The target is the large ribosomal RNA subunit accumulation protein YceD, from Alcaligenaceae.

Target sequence: MHGYPPHIDAIEFARREQEIVGEFNVHRFQRLLEGLPRQPDSSMVQYKLIGSRGLDGSPRLSLSVQANVVLECQRCLGDLGLDIDHQVTLELVRQESELDQDDLEDDDPDAPEKILGSPKFDVGELIEDELILEVPYVPKHEACTVDATVSAEGSADPPEAAQRPSPFAVLGQLKAKSK

Starting nanobody, numbered sequentially: QVQLVESGGGLVQAGDSLRLSCAASGRTDSTHATGWFRQALGKEREFVAVIKWAFDKTYYTDSVKGRFTISRDNAKNTVYLQMNSLKPEDTAVYYCARYRGSRGGGGYEPDGVAYWGQGTQVTVSS

Computed backbone of the complex, before any changes:
Amino acid sequence: MHGYPPHIDAIEFARREQEIVGEFNVHRFQRLLEGLPRQPDSSMVQYKLIGSRGLDGSPRLSLSVQANVVLECQRCLGDLGLDIDHQVTLELVRQESELDQDDLEDDDPDAPEKILGSPKFDVGELIEDELILEVPYVPKHEACTVDATVSAEGSADPPEAAQRPSPFAVLGQLKAKSK
Amino acid sequence: QVQLVESGGGLVQAGDSLRLSCAASGRTDSTHATGWFRQALGKEREFVAVIKWAFDKTYYTDSVKGRFTISRDNAKNTVYLQMNSLKPEDTAVYYCARYRGSRGGGGYEPDGVAYWGQGTQVTVSS
Repeated sequence: MHGYPPHIDAIEFARREQEIVGEFNVHRFQRLLEGLPRQPDSSMVQYKLIGSRGLDGSPRLSLSVQANVVLECQRCLGDLGLDIDHQVTLELVRQESELDQDDLEDDDPDAPEKILGSPKFDVGELIEDELILEVPYVPKHEACTVDATVSAEGSADPPEAAQRPSPFAVLGQLKAKSK
Repeated sequence: QVQLVESGGGLVQAGDSLRLSCAASGRTDSTHATGWFRQALGKEREFVAVIKWAFDKTYYTDSVKGRFTISRDNAKNTVYLQMNSLKPEDTAVYYCARYRGSRGGGGYEPDGVAYWGQGTQVTVSS
């Protein structure tokens, strides 16, 4: 079990099919927390990183990250907990010129995105980047208790539900209510 | 290409148990979330359960919590859905789903699914 993730040689990590598992305090992530409410002192980020090779031999990193991040609801301005449980698989390339290749020739809907691998790959930066992408642009409670006291404003909400792309209108949504 | 094959469906009585299996072939790596959806006659396909590859983290729709358990056996490339205390409302075609591993597939909505199985019928009579 690691604490804050080490730097790794990404392509060797993948080639050797290595694994690291760790957890650390979310306060290590200054970019993520910029503009957010104070996080609990005990708030942790958990992660698992696996190196692998695809069927074509290409080096890959698979990352799993779990965190709970307190956001500010943009409707009521109160605290809003966001549970993040994120997974991604990325293909490592050696040169930036390779980042733009191959998407056109492969109809595989599961083809991984490409990132640049390096001998001193910053796993912490990767984790922080992935968490930042999971923070909603306009965080809001589904229903705010304070909203009842300031109900004169609420008409300007763009259809937030229209940004939830589900043909099923899913009540089984995996966010906090499914825990 | 990944091919998913469900098995274990059938006709049972209310209160009975069934175990569904979803075996994956083709691309066999274990670094993807796998889940179950179901579709009752005349209704839209709905999420049932998902298991993630790291930490065996699981999520369930509210109507099955405490009754259904999702699990996996990576050596067999197989995910199971143990369904206990079955109710007539659980009657549906159950679909195995393998989620995308690429960035941007963070939700467990149907549009995040890369591959579907063909489905197995579960019928629960009262």

All structures and binding effects here are computed predictions, and none has been measured.

## Candidate 1

With S102I, R103E and G106L applied to CDR3, predicted binding is greatly reduced. The binder's R103 originally forms salt bridges with target E113 and E130, while S102 only grazes the target and G106 has no steady partner. The variant cannot be placed reliably, though glutamate plausibly repels that acidic patch. The starting design stays the running best.

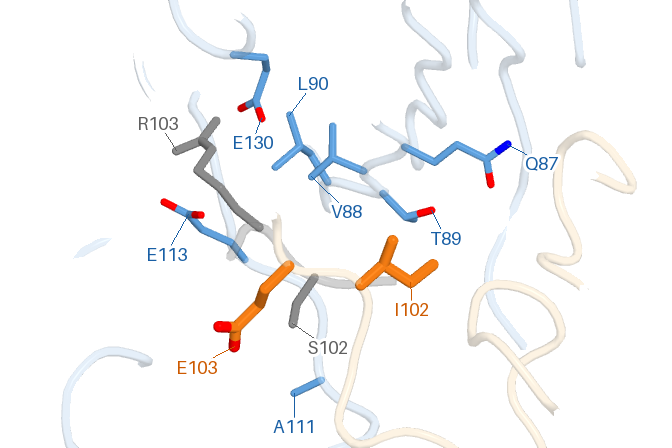
R103E and S102I near target T89, E113 and E130, with old side chains gray, new ones orange and target residues blue. In every panel, a dashed line is a polar contact in that particular model; some don't hold up in repeat predictions, and the text doesn't count them.

## Candidate 2

Next come K57R in CDR2 and G101T in CDR3. Predicted call: much stronger binding. Where lysine only brushed target Q66 and D85, arginine lies against both and forms a salt bridge with D85. T101 keeps glycine's backbone hydrogen bonds to target T89 and D110, and its side chain adds packing and hydrogen bonding with D110. The pose shifts, costing the binder's K52 its salt bridge. Either substitution could drive the gain, and both enter the running best.

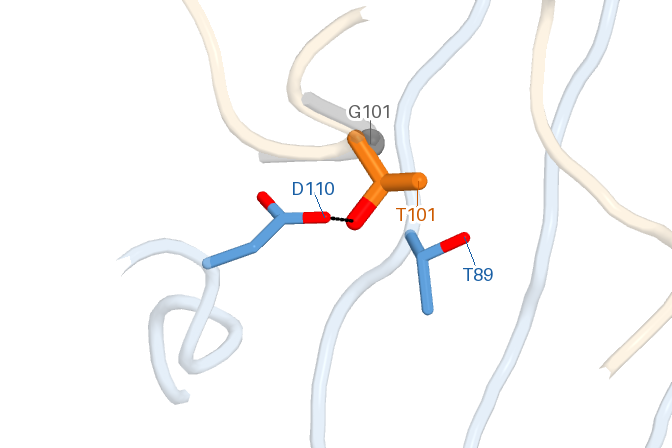
G101T beside target T89 and D110.

## Candidate 3

Here is the deal with the S102Q, R103Y and E109D variant: it is predicted to bind far worse. In CDR3, the backbone of S102 bonds to target D110, and E109 has no steady contact. Tyrosine cannot replace R103's salt bridges to target E113 and E130, a possible cause, but no dependable pose emerges to check this. None of the substitutions is kept.

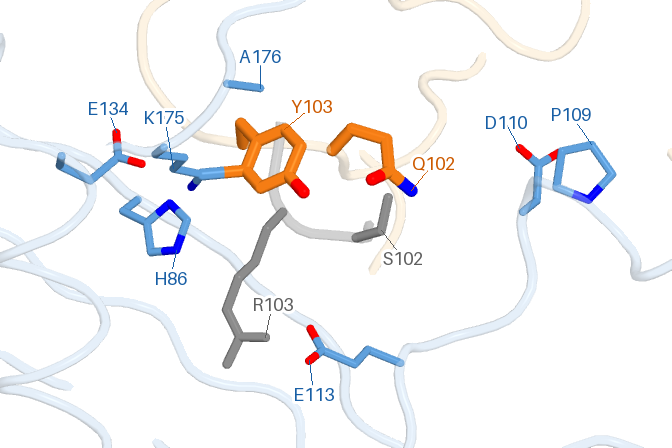
R103Y and S102Q near target D110, E113 and E134.

## Candidate 4

The set V50F, W53H and G104F is worth a look, because it sharply impairs predicted binding. The binder's V50 and G104 have no steady contacts, but W53 in CDR2 spreads over target K48, I50, S62, L63, S64 and Q87. Histidine probably covers too little of this strand surface, although the new phenylalanines could also interfere. The variant's placement is uncertain, and it is dropped.

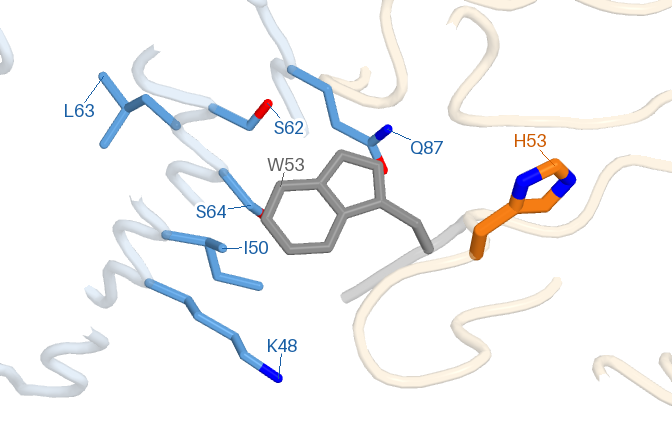
W53H, laid onto the earlier pose, near target K48, I50, S62 and Q87.

## Candidate 5

With W53Y and R100H applied, modelled binding is much weaker, and again no pose is trustworthy. The binder's R100 only skims target D110, so suspicion falls on position 53. Tyrosine is aromatic, yet may be too narrow to replace tryptophan's double ring. The running best is unchanged.

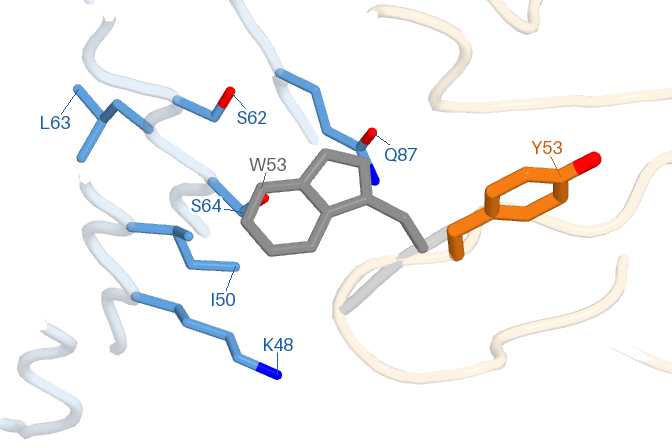
W53Y near target K48, I50, S62 and S64.

## Candidate 6

This candidate puts Y108W, D111W and Y115K into CDR3. Predicted call: far weaker binding. Beforehand, the binder's Y108 rests on target P159 and L174, D111 has no steady partner, and Y115 bonds to target D108 and leans on P109. Extra bulk or the lost tyrosine contacts could be responsible, but without a credible pose the cause stays open. All are discarded.

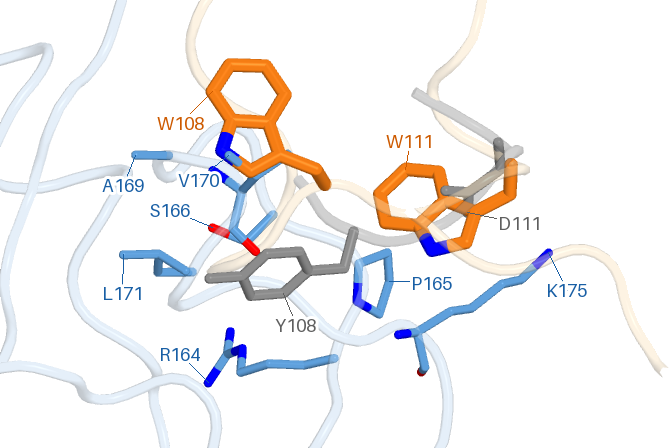
Y108W and D111W, laid onto the earlier pose, near target R164, P165 and K175.

## Candidate 7

As for the R100Y, G104Q and G105S variant, it is predicted to bind better. Y100 settles against target D110, which arginine hardly reached. Position 104, previously without steady contacts, now makes backbone hydrogen bonds with target H86 and Q87, while S105 lightly meets H86 and E134. In the shifted pose, the backbone of the binder's S102 also pairs with target T89. Replacing flexible glycines may help CDR3 lie along this strand. All three substitutions join the running best.

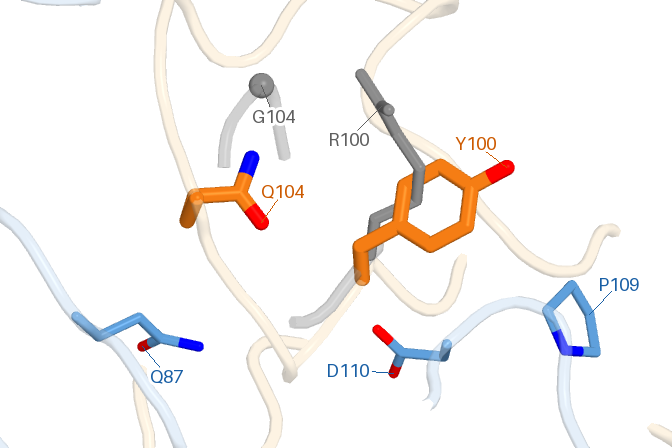
G104Q and R100Y near target Q87, P109 and D110, with the old binder laid onto the new pose.

## Candidate 8

The combination of G107Y, Y108E and G112A merits a look, because it lowers predicted binding. The binder's Y108 only brushes target D85, and none of the new residues holds a steady contact. Glutamate may be unwelcome near that aspartate, but the contacts offer no clear explanation. The running best stands.

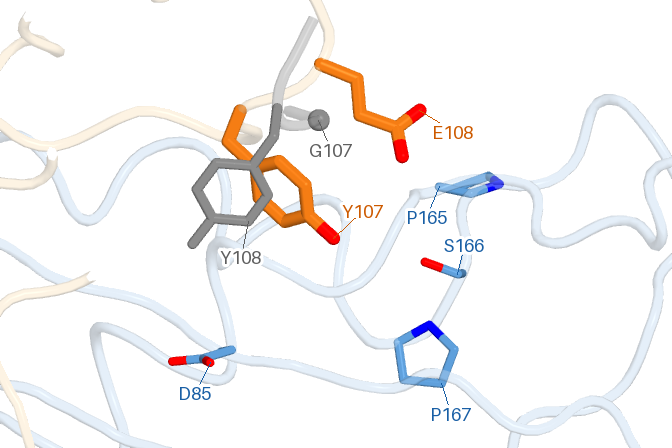
Y108E and G107Y near target D85, P165 and P167.

## Candidate 9

With A33N, G107Y and G112A applied, predicted binding is enhanced. In CDR1, alanine only grazed target Q87, whereas asparagine's amide hydrogen bonds to it. The pose shifts, and the binder's W53 regains packing with Q87 while leaving L63. Y107 and A112 still lack steady contacts. Since both appear in candidate 8, the contrast points to adding N33, keeping Y108, or both. All three substitutions pass into the running best.

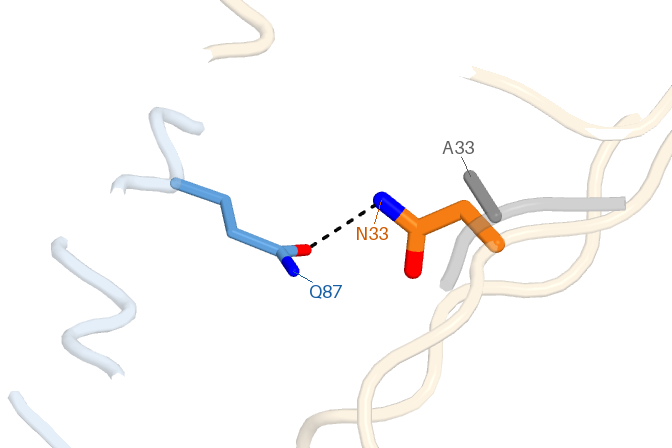
A33N beside target Q87.

## Candidate 10

CDR2 now receives A54S, F55S and Y59V. Predicted call: greatly reduced binding. A54 is only lightly engaged, but F55 sits against target V21 and K48, and Y59 both lies on and hydrogen bonds to target D85. Smaller side chains would presumably give up this aromatic coverage, though the variant has no reliable pose. It is set aside.

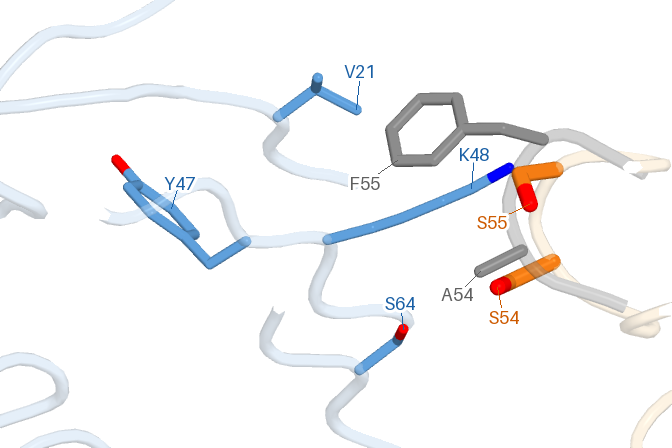
F55S and A54S, laid onto the earlier pose, near target V21, Y47 and K48.

## Candidate 11

The story with the Y59R and R103Y variant is that it is expected to bind far worse. In a shifted pose, R59 trades tyrosine's packing and hydrogen bond for a salt bridge with target D85. Y103 has no steady contact, whereas arginine lay against target H86 and paired with E130. A new salt bridge apparently cannot offset these losses, and neither substitution is kept.

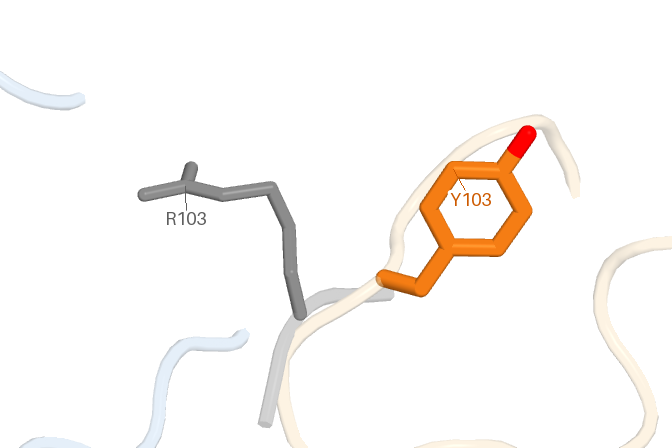
R103Y, with the old binder laid onto the new pose and no target residue close enough to draw.

## Candidate 12

Y59K, Y100H and S102G deserve a look, because together they severely impair predicted binding. K59 scarcely reaches target D85 despite its opposite charge. H100 bonds to the backbone of target P109 but loses tyrosine's packing with D110. G102 gives up serine's hydrogen bonds to target T89 and D110, perhaps because glycine lacks the hydroxyl and loosens the loop. The pose moves, and the running best stays.

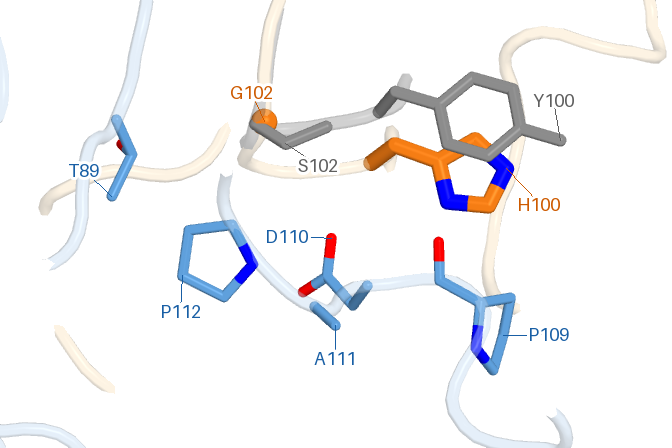
S102G and Y100H near target T89, P109 and D110.

## Candidate 13

With W53A, T101D and S105P applied, computed binding falls steeply. A53 retains only a glancing contact with target Q87. D101 keeps the backbone bonds but puts a negative charge beside target D110, where threonine offered a hydrogen bond. P105 loses the bonds that serine by now makes to target H86 and E134. Each change could hurt, and none is carried forward.

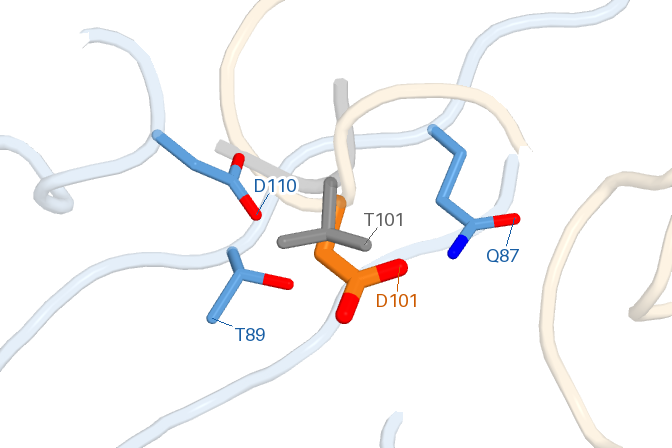
T101D near target Q87, T89 and D110.

## Candidate 14

Here the substitutions are R27S, K52L and S105N. Predicted call: weaker binding. S27 in CDR1 loses arginine's contact with target L55, and uncharged L52 forfeits lysine's salt bridge and hydrogen bond with target D85. N105, though polar, does not reproduce serine's bonds. The shifted pose lets the binder's Y107 bond to target D85 and Q87, seemingly too little compensation. The running best holds.

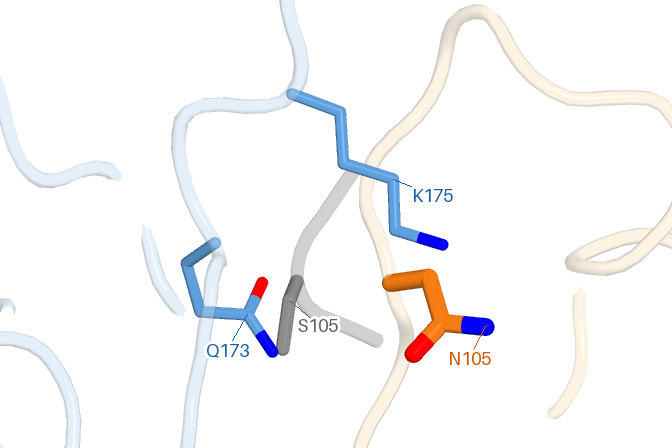
S105N near target Q173 and K175, with the old binder laid onto the new pose.

## Candidate 15

Here is how the R57I and S105G variant fares: it is predicted to bind worse. Isoleucine still lies against target Q66 but cannot supply arginine's hydrogen bonds to S64 and Q66 or its salt bridge with D85. G105 loses hold of target H86 and E134, and the pose shifts. Lost polar contacts probably explain the decline, and neither substitution is retained.

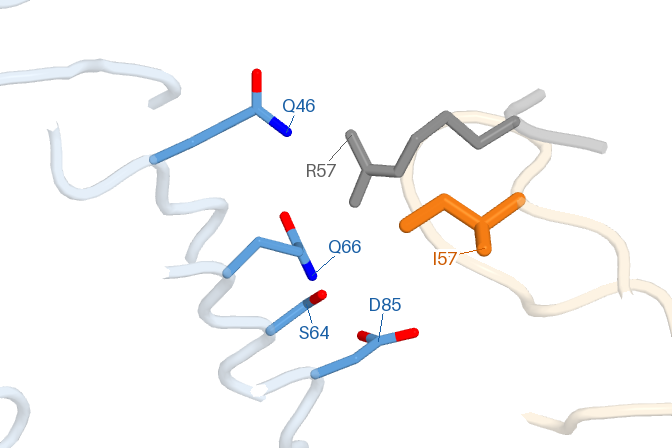
R57I near target S64, Q66 and D85.

## What the predictions favor

Candidate 9 is the overall best, with a confidently modelled interface and far better predicted binding than the start. It carries A33N, K57R, R100Y, G101T, G104Q, G105S, G107Y and G112A.

Final sequence: QVQLVESGGGLVQAGDSLRLSCAASGRTDSTHNTGWFRQALGKEREFVAVIKWAFDRTYYTDSVKGRFTISRDNAKNTVYLQMNSLKPEDTAVYYCARYYTSRQSGYYEPDAVAYWGQGTQVTVSS

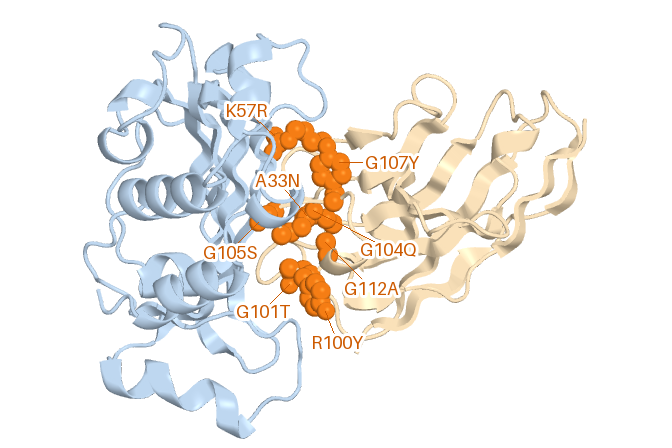
The final complex, with the target pale blue, the binder pale orange and side chains that differ from the start as orange spheres.

Because substitutions came in groups, preferences at individual positions are inferences. In CDR2, the predictions favor large aromatics on the target's strands: W53 over K48, I50, S62 and S64, and F55 against V21 and K48. Target D85 suits the binder's positive K52 and R57 together with the ring and hydroxyl of Y59. Target Q87 takes hydrogen bonds from the binder's N33 and the backbone of T31.

In CDR3, the models favor backbone pairing of T101, S102 and Q104 with target T89 and Q87. Small hydroxyl side chains fit at 101 and 102, facing target D110, and at 105, facing target H86 and E134. Tyrosine at 100 covers target P109 and D110, and arginine at 103 complements target E130.

The changes to avoid, going by these predictions, are shrinking binder positions 53 or 55, replacing Y59 even with a positive residue, removing the charge at 52, 57 or 103, substituting S102 or S105, and bringing acidic side chains close to the target's own.